The target is the Toprim domain of RecR from Lactobacillus helveticus, a protein involved in recombinational DNA repair.

Target sequence: TTIMVVEQPKDLMAFEEMGEYDGLYHVLHGVLSPMDGIGPEEINIKSLITRLQKNDDVKEVILALNSTPEGESTAMYISKLIKPAEIKVTRLAAGLS

The site is a surface of helices and loops, where exposed prolines, methionines, leucines and a tyrosine lie among charged and polar side chains. The binder is a helical miniprotein of 90 residues.

Starting binder sequence: MSRRERRERRELRRFLRELLEENMEHDADKLREQLKEYLKENKNNPKAEEDFREWVLKYYRSLLLMIDPTTDVEEIIEELFEDFFRRIKQ

Folding the sequences together gives this model.
Amino acid sequence: TTIMVVEQPKDLMAFEEMGEYDGLYHVLHGVLSPMDGIGPEEINIKSLITRLQKNDDVKEVILALNSTPEGESTAMYISKLIKPAEIKVTRLAAGLS
Amino acid sequence: MSRRERRERRELRRFLRELLEENMEHDADKLREQLKEYLKENKNNPKAEEDFREWVLKYYRSLLLMIDPTTDVEEIIEELFEDFFRRIKQ
């Protein structure tokens, strides 16, 4: 089972419209931003970790975050958190659309 | 506290330190830019630099506290943050 992590609901809708992905989604509703004071408790990172801990059948997480510094910070943080699990983590190149 | 528990705590502390270092390094150029802009916008506030410092510190504290809300987090922060903030000022 694969979960694709996106920043906003509109990103989910864009990937669905492309029709090339048929897995599950996790929507963060934001990105980490020291410049804006947005930490991990203000976006859906903890719920992602909990979801992965409760669902052993998730074998891959795709990080489909934007190629901004904030998207990169968020991808790094999430990757580090799930690295100890035996889950394949893939970072997409920025923006499929 | 057992021998296994002490090992797990040392490994967790190492993990948290690495996470902090990696994020600080990734953020450094943008934070330097943001500090410069903030000081420019707040020339009349003699506490502007300290306010920004506390803002950034709160952010990094939050990264670690989500994982481990113990007092060890503050020790890790103190070891790394002062040198980090000095460097983004330059």

Every structure here is computed, and every statement about binding is inferred from those structures rather than measured. The candidates form a ranked series of variants, each made from the running best and compared with it, beginning with the starting design.

What happens when E18Y and I67Y are made together? Glu18, in the binder's first helix, forms a salt bridge with the target's Lys80, while Ile67, in its second helix, rests against the target's Leu81.

Prediction: The candidate is far less likely to bind, by the model, and has no reliable placement on the target. The lost charge pair or the bulk of a ring at position 67 could be responsible, but this candidate cannot separate them.

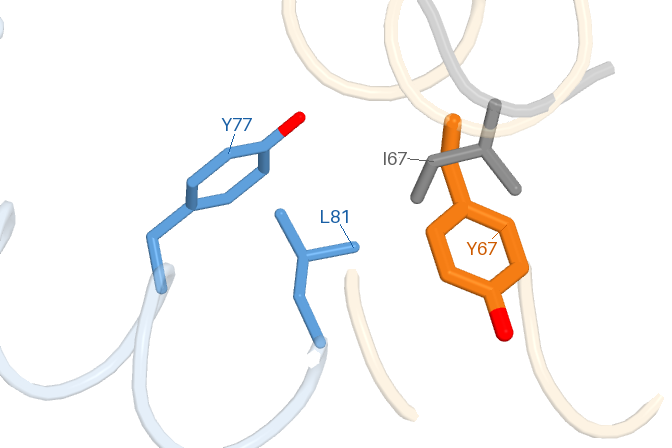
The I67Y edit is shown with the old side chain in gray, the new one in orange, and target residues Tyr77 and Leu81 in blue. Throughout, dashed lines are the polar contacts of just the one model drawn; the discussion ignores those that don't recur across predictions.

What does M66G do? Met66, in the binder's second helix, lies against the target's Pro40, Glu41, Ile45 and Tyr77.

Prediction: The edit is computed to be strongly unfavorable, and the arrangement of the complex becomes uncertain. Glycine has no side chain to cover this largely nonpolar patch, and its flexibility may also weaken the helix.

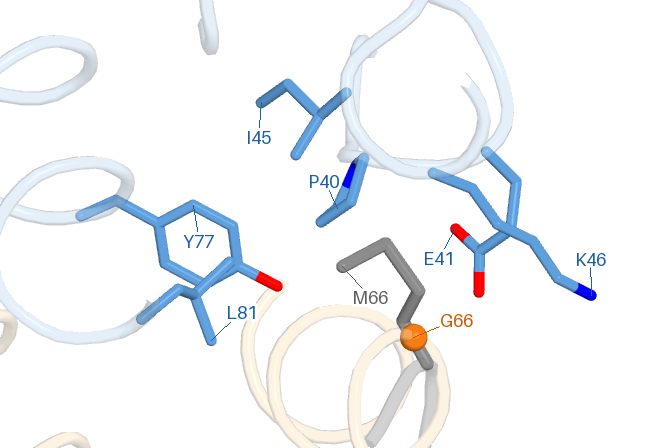
The M66G edit is shown with target residues Pro40, Glu41, Ile45, Lys46, Tyr77 and Leu81.

How does the binder respond to E22R with Q34F, both in its first helix? Glu22 makes a salt bridge to the target's Lys80, and Gln34 touches the target's Met35.

Prediction: This pair is expected to hurt greatly. No dependable new contacts emerge. Arginine puts a positive charge where an acid faced a lysine, so repulsion is a plausible cause, though the phenylalanine may contribute.

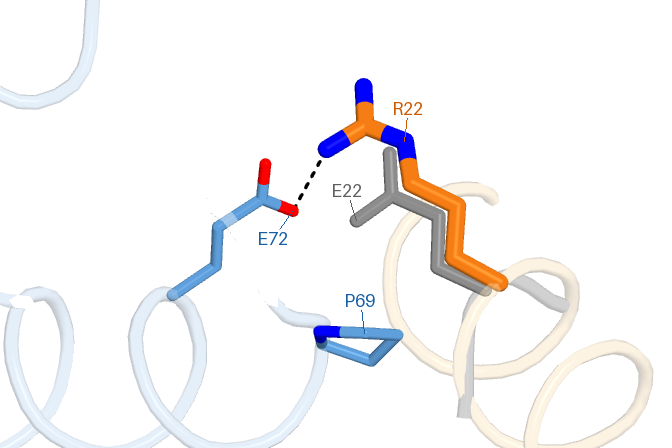
The E22R edit is shown with target residues Pro69 and Glu72, the old binder overlaid on the new pose.

What follows from H26F? His26, in the binder's first helix, touches the target's Glu72, Ser73 and Met76. It hydrogen bonds to the target's backbone at Pro69 and Ser73, and to the Ser73 side chain.

Prediction: By the score, the candidate is far inferior, and its position on the target is unresolved. Phenylalanine keeps a flat ring but lacks histidine's nitrogens, which suggests that hydrogen bonding matters here as well as shape.

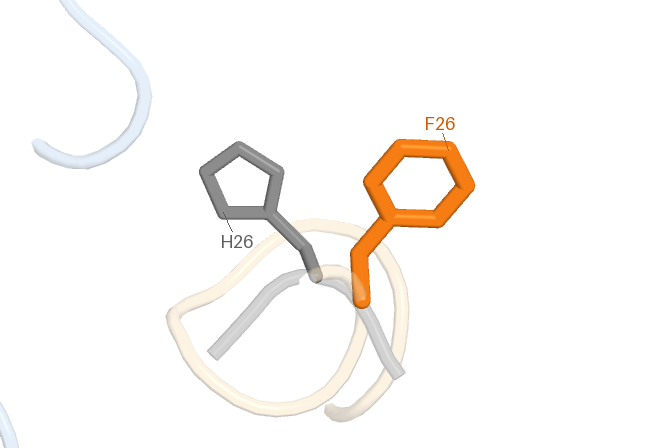
The H26F edit is shown with the old binder overlaid on the new pose and no target residues drawn.

How does S62N fare? Ser62, in the binder's second helix, only grazes the target's Gly39 and Pro40.

Prediction: Binding becomes much less likely, by the model, which finds no convincing complex. Such light contact does not explain so large an effect, although there may be little room for a bigger side chain.

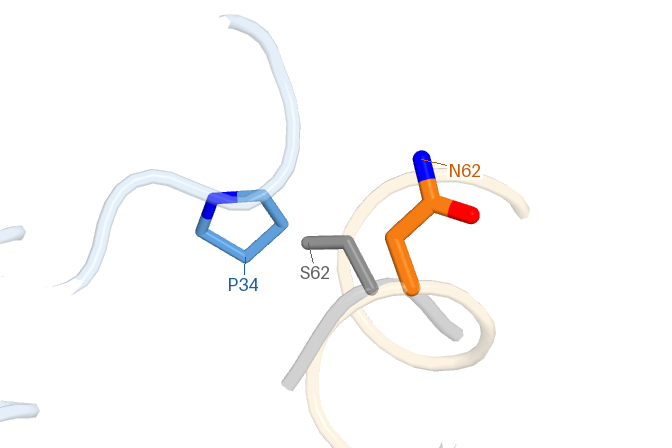
The S62N edit is shown with target residue Pro34, the old binder overlaid on the new pose.

What comes of combining H26R and Y59M? The binder's His26 hydrogen bonds to the target at Pro69 and Ser73, and Tyr59, in its second helix, covers the target's Leu32, Ser33, Pro34 and Gly39.

Prediction: The combination is computed to be highly unfavorable, leaving no trustworthy interface to inspect. Arginine may be too long to reproduce histidine's hydrogen bonds, and methionine lacks tyrosine's broad face. Either edit could account for the result.

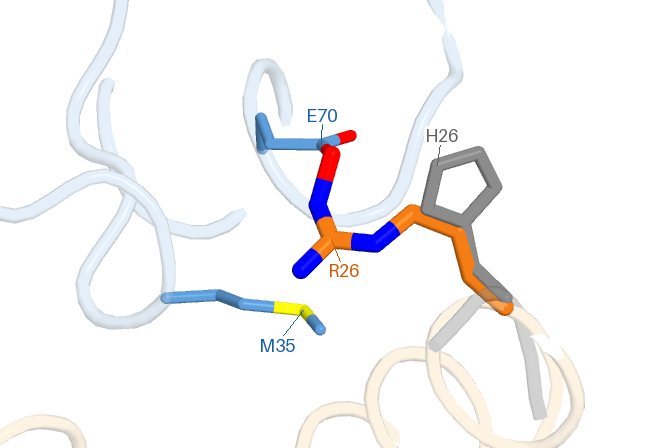
The H26R edit is shown with target residues Met35 and Glu70, the old binder overlaid on the new pose.

What is the effect of F15Q? Phe15, in the binder's first helix, leans on the target's Lys80 and Leu81.

Prediction: The edit is expected to hurt badly, and the binder cannot be placed with confidence. Leucine and the carbon chain of lysine offer a greasy surface, which a polar amide probably covers less well than a phenyl ring.

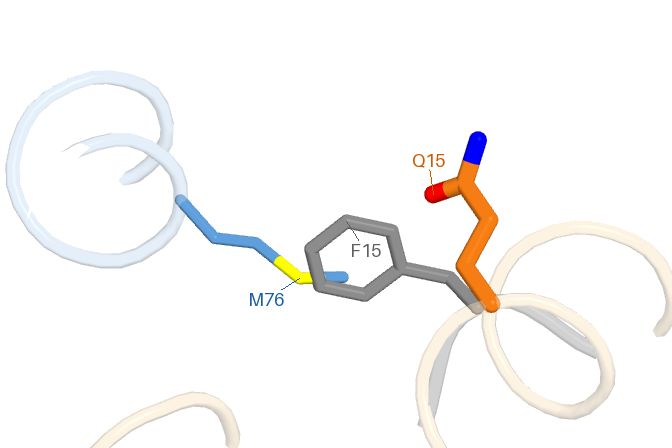
The F15Q edit is shown with target residue Met76, the old binder overlaid on the new pose.

Where does E18Q rank? It changes the binder's Glu18, a salt bridge partner of the target's Lys80.

Prediction: It is far inferior by the score, with no settled binding geometry. Glutamine is nearly the size of glutamate but neutral, so the negative charge appears to matter. That reading also fits the earlier candidate containing E18Y.

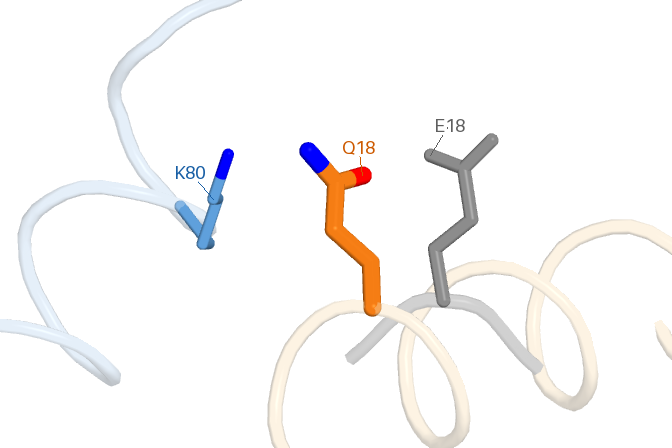
The E18Q edit is shown with target residue Lys80.

What happens with D27L? Asp27, in the binder's first helix, hydrogen bonds to the target's Ser73.

Prediction: The candidate is less likely to bind, by the model, though the drop is smaller than those before it. Its placement is again uncertain, perhaps because leucine's side chain cannot accept a hydrogen bond from serine. The starting design remains the running best.

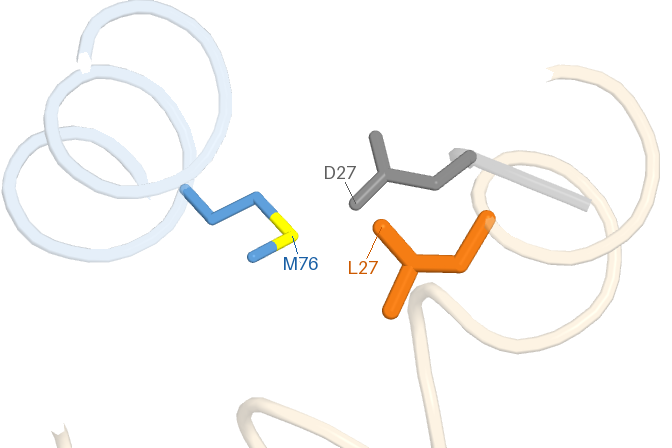
The D27L edit is shown with target residue Met76, the old binder overlaid on the new pose.

What does M66F do? The binder's Met66 lies against the target's Pro40, Glu41, Ile45 and Tyr77.

Prediction: The edit is computed to be strongly favorable, and this candidate becomes the running best. Phe66 keeps those neighbors and also reaches the target's Lys46. A broad, rigid ring probably fills the patch more completely than flexible methionine. Glycine, methionine and phenylalanine thus rank in order of increasing nonpolar bulk.

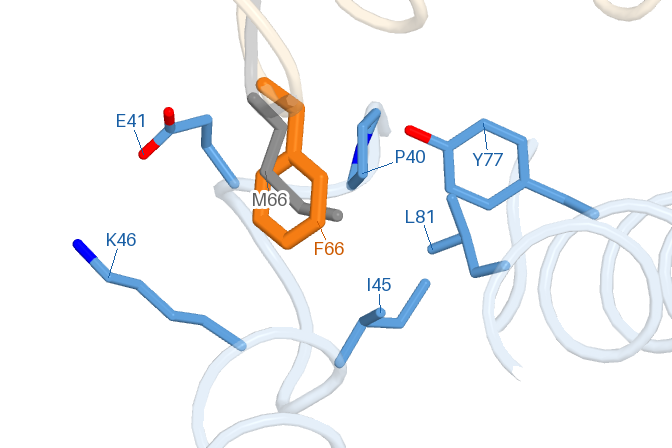
The M66F edit is shown with target residues Pro40, Glu41, Ile45, Lys46, Tyr77 and Leu81.

With M66F carried forward, how does F15L fare? In the running best, the binder's Phe15 touches the target's Lys80.

Prediction: The score places it as far inferior. Leu15 still touches Lys80, but the binder's His26 loses its hydrogen bond to the target's Ser73. The smaller side chain may let the first helix shift. Taken with F15Q, this suggests that the position needs the ring's size or shape as well as its nonpolar character.

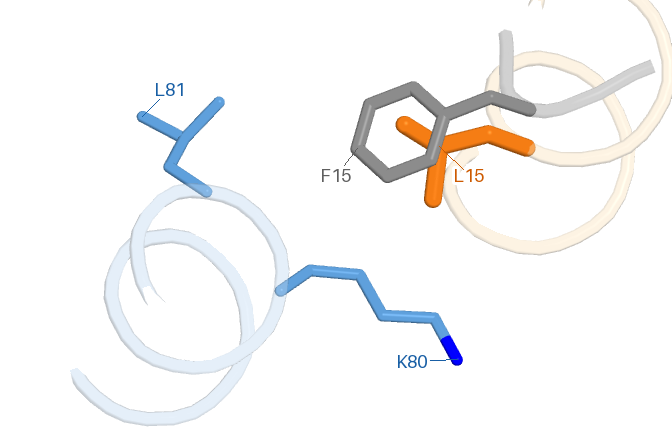
The F15L edit is shown with target residues Lys80 and Leu81.

What follows from I67M? The binder's Ile67, next to Phe66, rests on the target's Leu81.

Prediction: This edit is expected to hurt considerably, and no reliable complex results. Compact, branched isoleucine may fit in a way that longer side chains cannot, which would also agree with the candidate containing I67Y.

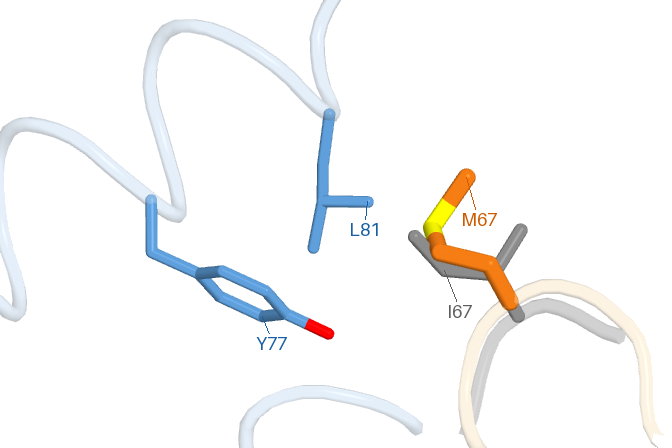
The I67M edit is shown with target residues Tyr77 and Leu81.

What is the effect of L31F? Leu31, in the binder's first helix, sits against the target's Pro34.

Prediction: By the model, the candidate is much less likely to bind, and its contacts are too uncertain to read. The ring may crowd a space that leucine already fills.

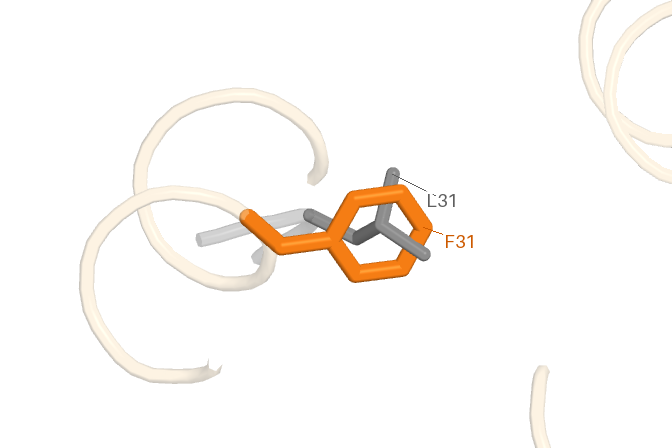
The L31F edit is shown with the old binder overlaid on the new pose and no target residues drawn.

Where does W55K rank? Trp55, in the binder's second helix, touches the target's Met35.

Prediction: The candidate is superior by the score and becomes the running best. Lys55 keeps the contact with Met35, and the binder's Tyr38 now touches that methionine too. Lysine's slender carbon chain may supply enough packing while leaving its neighbors more room, though the contacts explain the gain only in part.

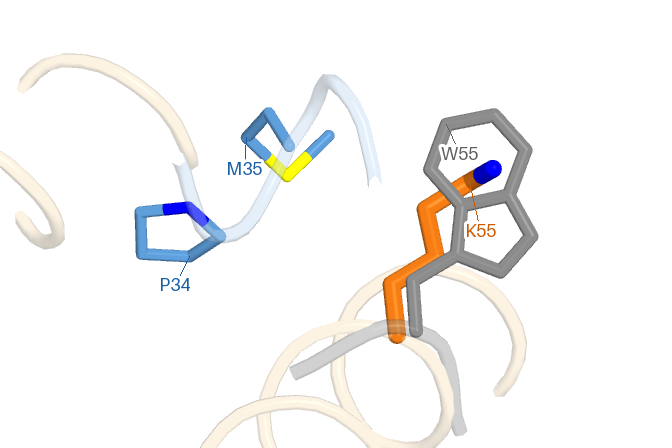
The W55K edit is shown with target residues Pro34 and Met35.

With M66F and W55K in place, what comes of L19I and Y59W? Leu19, in the binder's first helix, meets the target's Tyr77 and Lys80, while the binder's Tyr59 covers the target's Leu32, Ser33 and Pro34.

Prediction: Together they are computed to be very unfavorable, so neither is kept. Both new residues retain the old partners, and Trp59 adds contact with the target's Gly37 and a hydrogen bond to its backbone at Ile38. The binder's Glu22 also reaches the target's Met76. However, the binder's His26 and Asp27 lose their hydrogen bonds to the target's Ser73, and the binder's Tyr38 leaves the target's Met35. Either edit may shift the binder, and the added contacts apparently do not make up for those lost.

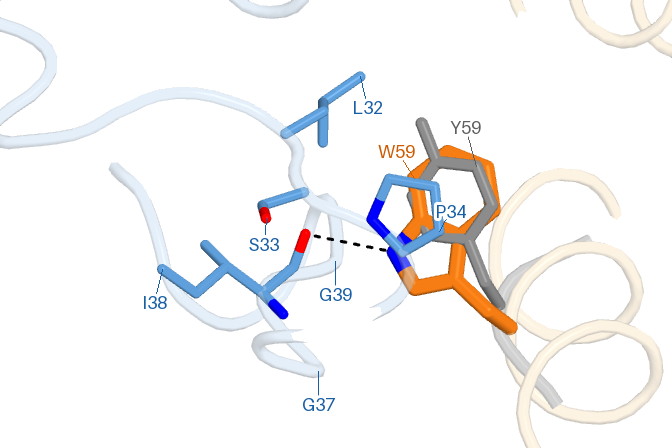
The Y59W edit is shown with target residues Leu32, Ser33, Pro34, Gly37, Ile38 and Gly39.

How does the binder respond to K30Y with T71D? Lys30, in its first helix, touches the target's Pro69, while Thr71, in its third, makes no consistent contact with the target.

Prediction: The pair is expected to help, and both edits enter the running best. Tyr30 lies against the target's Met35 and Pro69 and hydrogen bonds to its Glu70, while Asp71 still has no regular target partner. The binder's Leu63 gains contact with the target's Leu32, and the binder's Tyr38 loses the target's Met35. Tyrosine's ring and hydroxyl plausibly suit this mixed surface, but neither edit is tested alone, so the gain belongs to the pair.

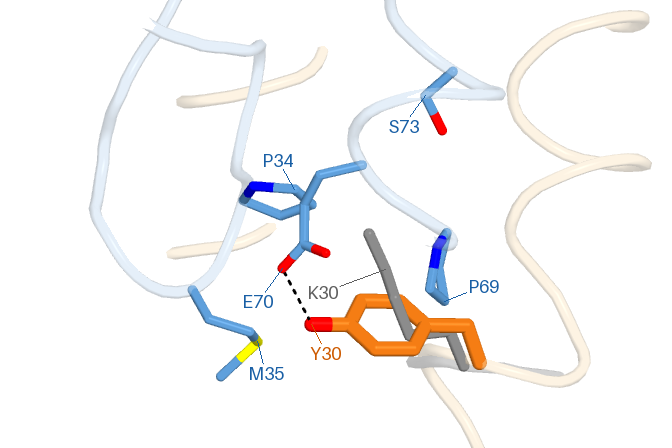
The K30Y edit is shown with target residues Pro34, Met35, Pro69, Glu70 and Ser73.

The best design overall carries K30Y, W55K, M66F and T71D. By the model, it is far more likely to bind than the starting design, and its interface is predicted with confidence.

Final binder sequence: MSRRERRERRELRRFLRELLEENMEHDADYLREQLKEYLKENKNNPKAEEDFREKVLKYYRSLLLFIDPTDDVEEIIEELFEDFFRRIKQ

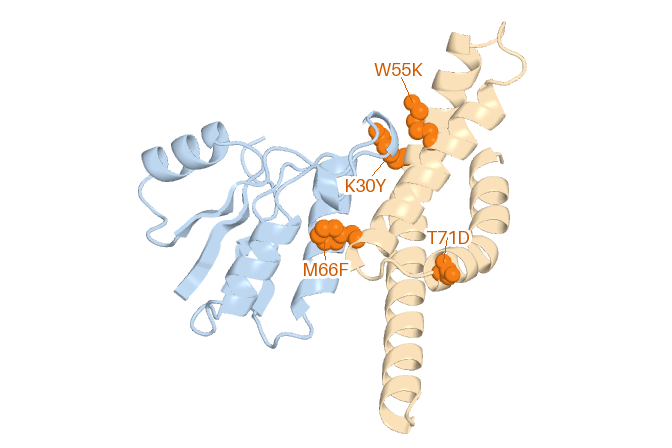
The whole final complex is shown with the target in pale blue, the binder in pale orange, and side chains that differ from the start as orange spheres.

Against this target, the predictions favor a binder that combines fitted nonpolar packing with precise polar contacts across two helices. On the first helix, they favor an aromatic ring at position 15 and acids at 18 and 22, all directed at the target's Lys80, with the binder's Leu19 alongside. They also favor histidine at 26 and aspartate at 27, which hydrogen bond to the target's Ser73, and leucine at 31 against its Pro34. Tyrosine at 30 adds a modelled hydrogen bond to the target's Glu70, although it is assessed only together with T71D.

On the second helix, the clearest predicted gain comes from phenylalanine at 66, over the target's Pro40, Ile45 and Tyr77. Isoleucine is preferred at 67, small serine at 62, and lysine over tryptophan at 55, while the binder's Tyr59 and Leu63 cover the surface around the target's Leu32.

The predictions disfavor removing the acids near the target's Lys80, disturbing the hydrogen bonds to its Ser73, shrinking binder positions 15 or 66, and enlarging 31 or 62. They favor added contacts in the candidates that keep those polar anchors in place.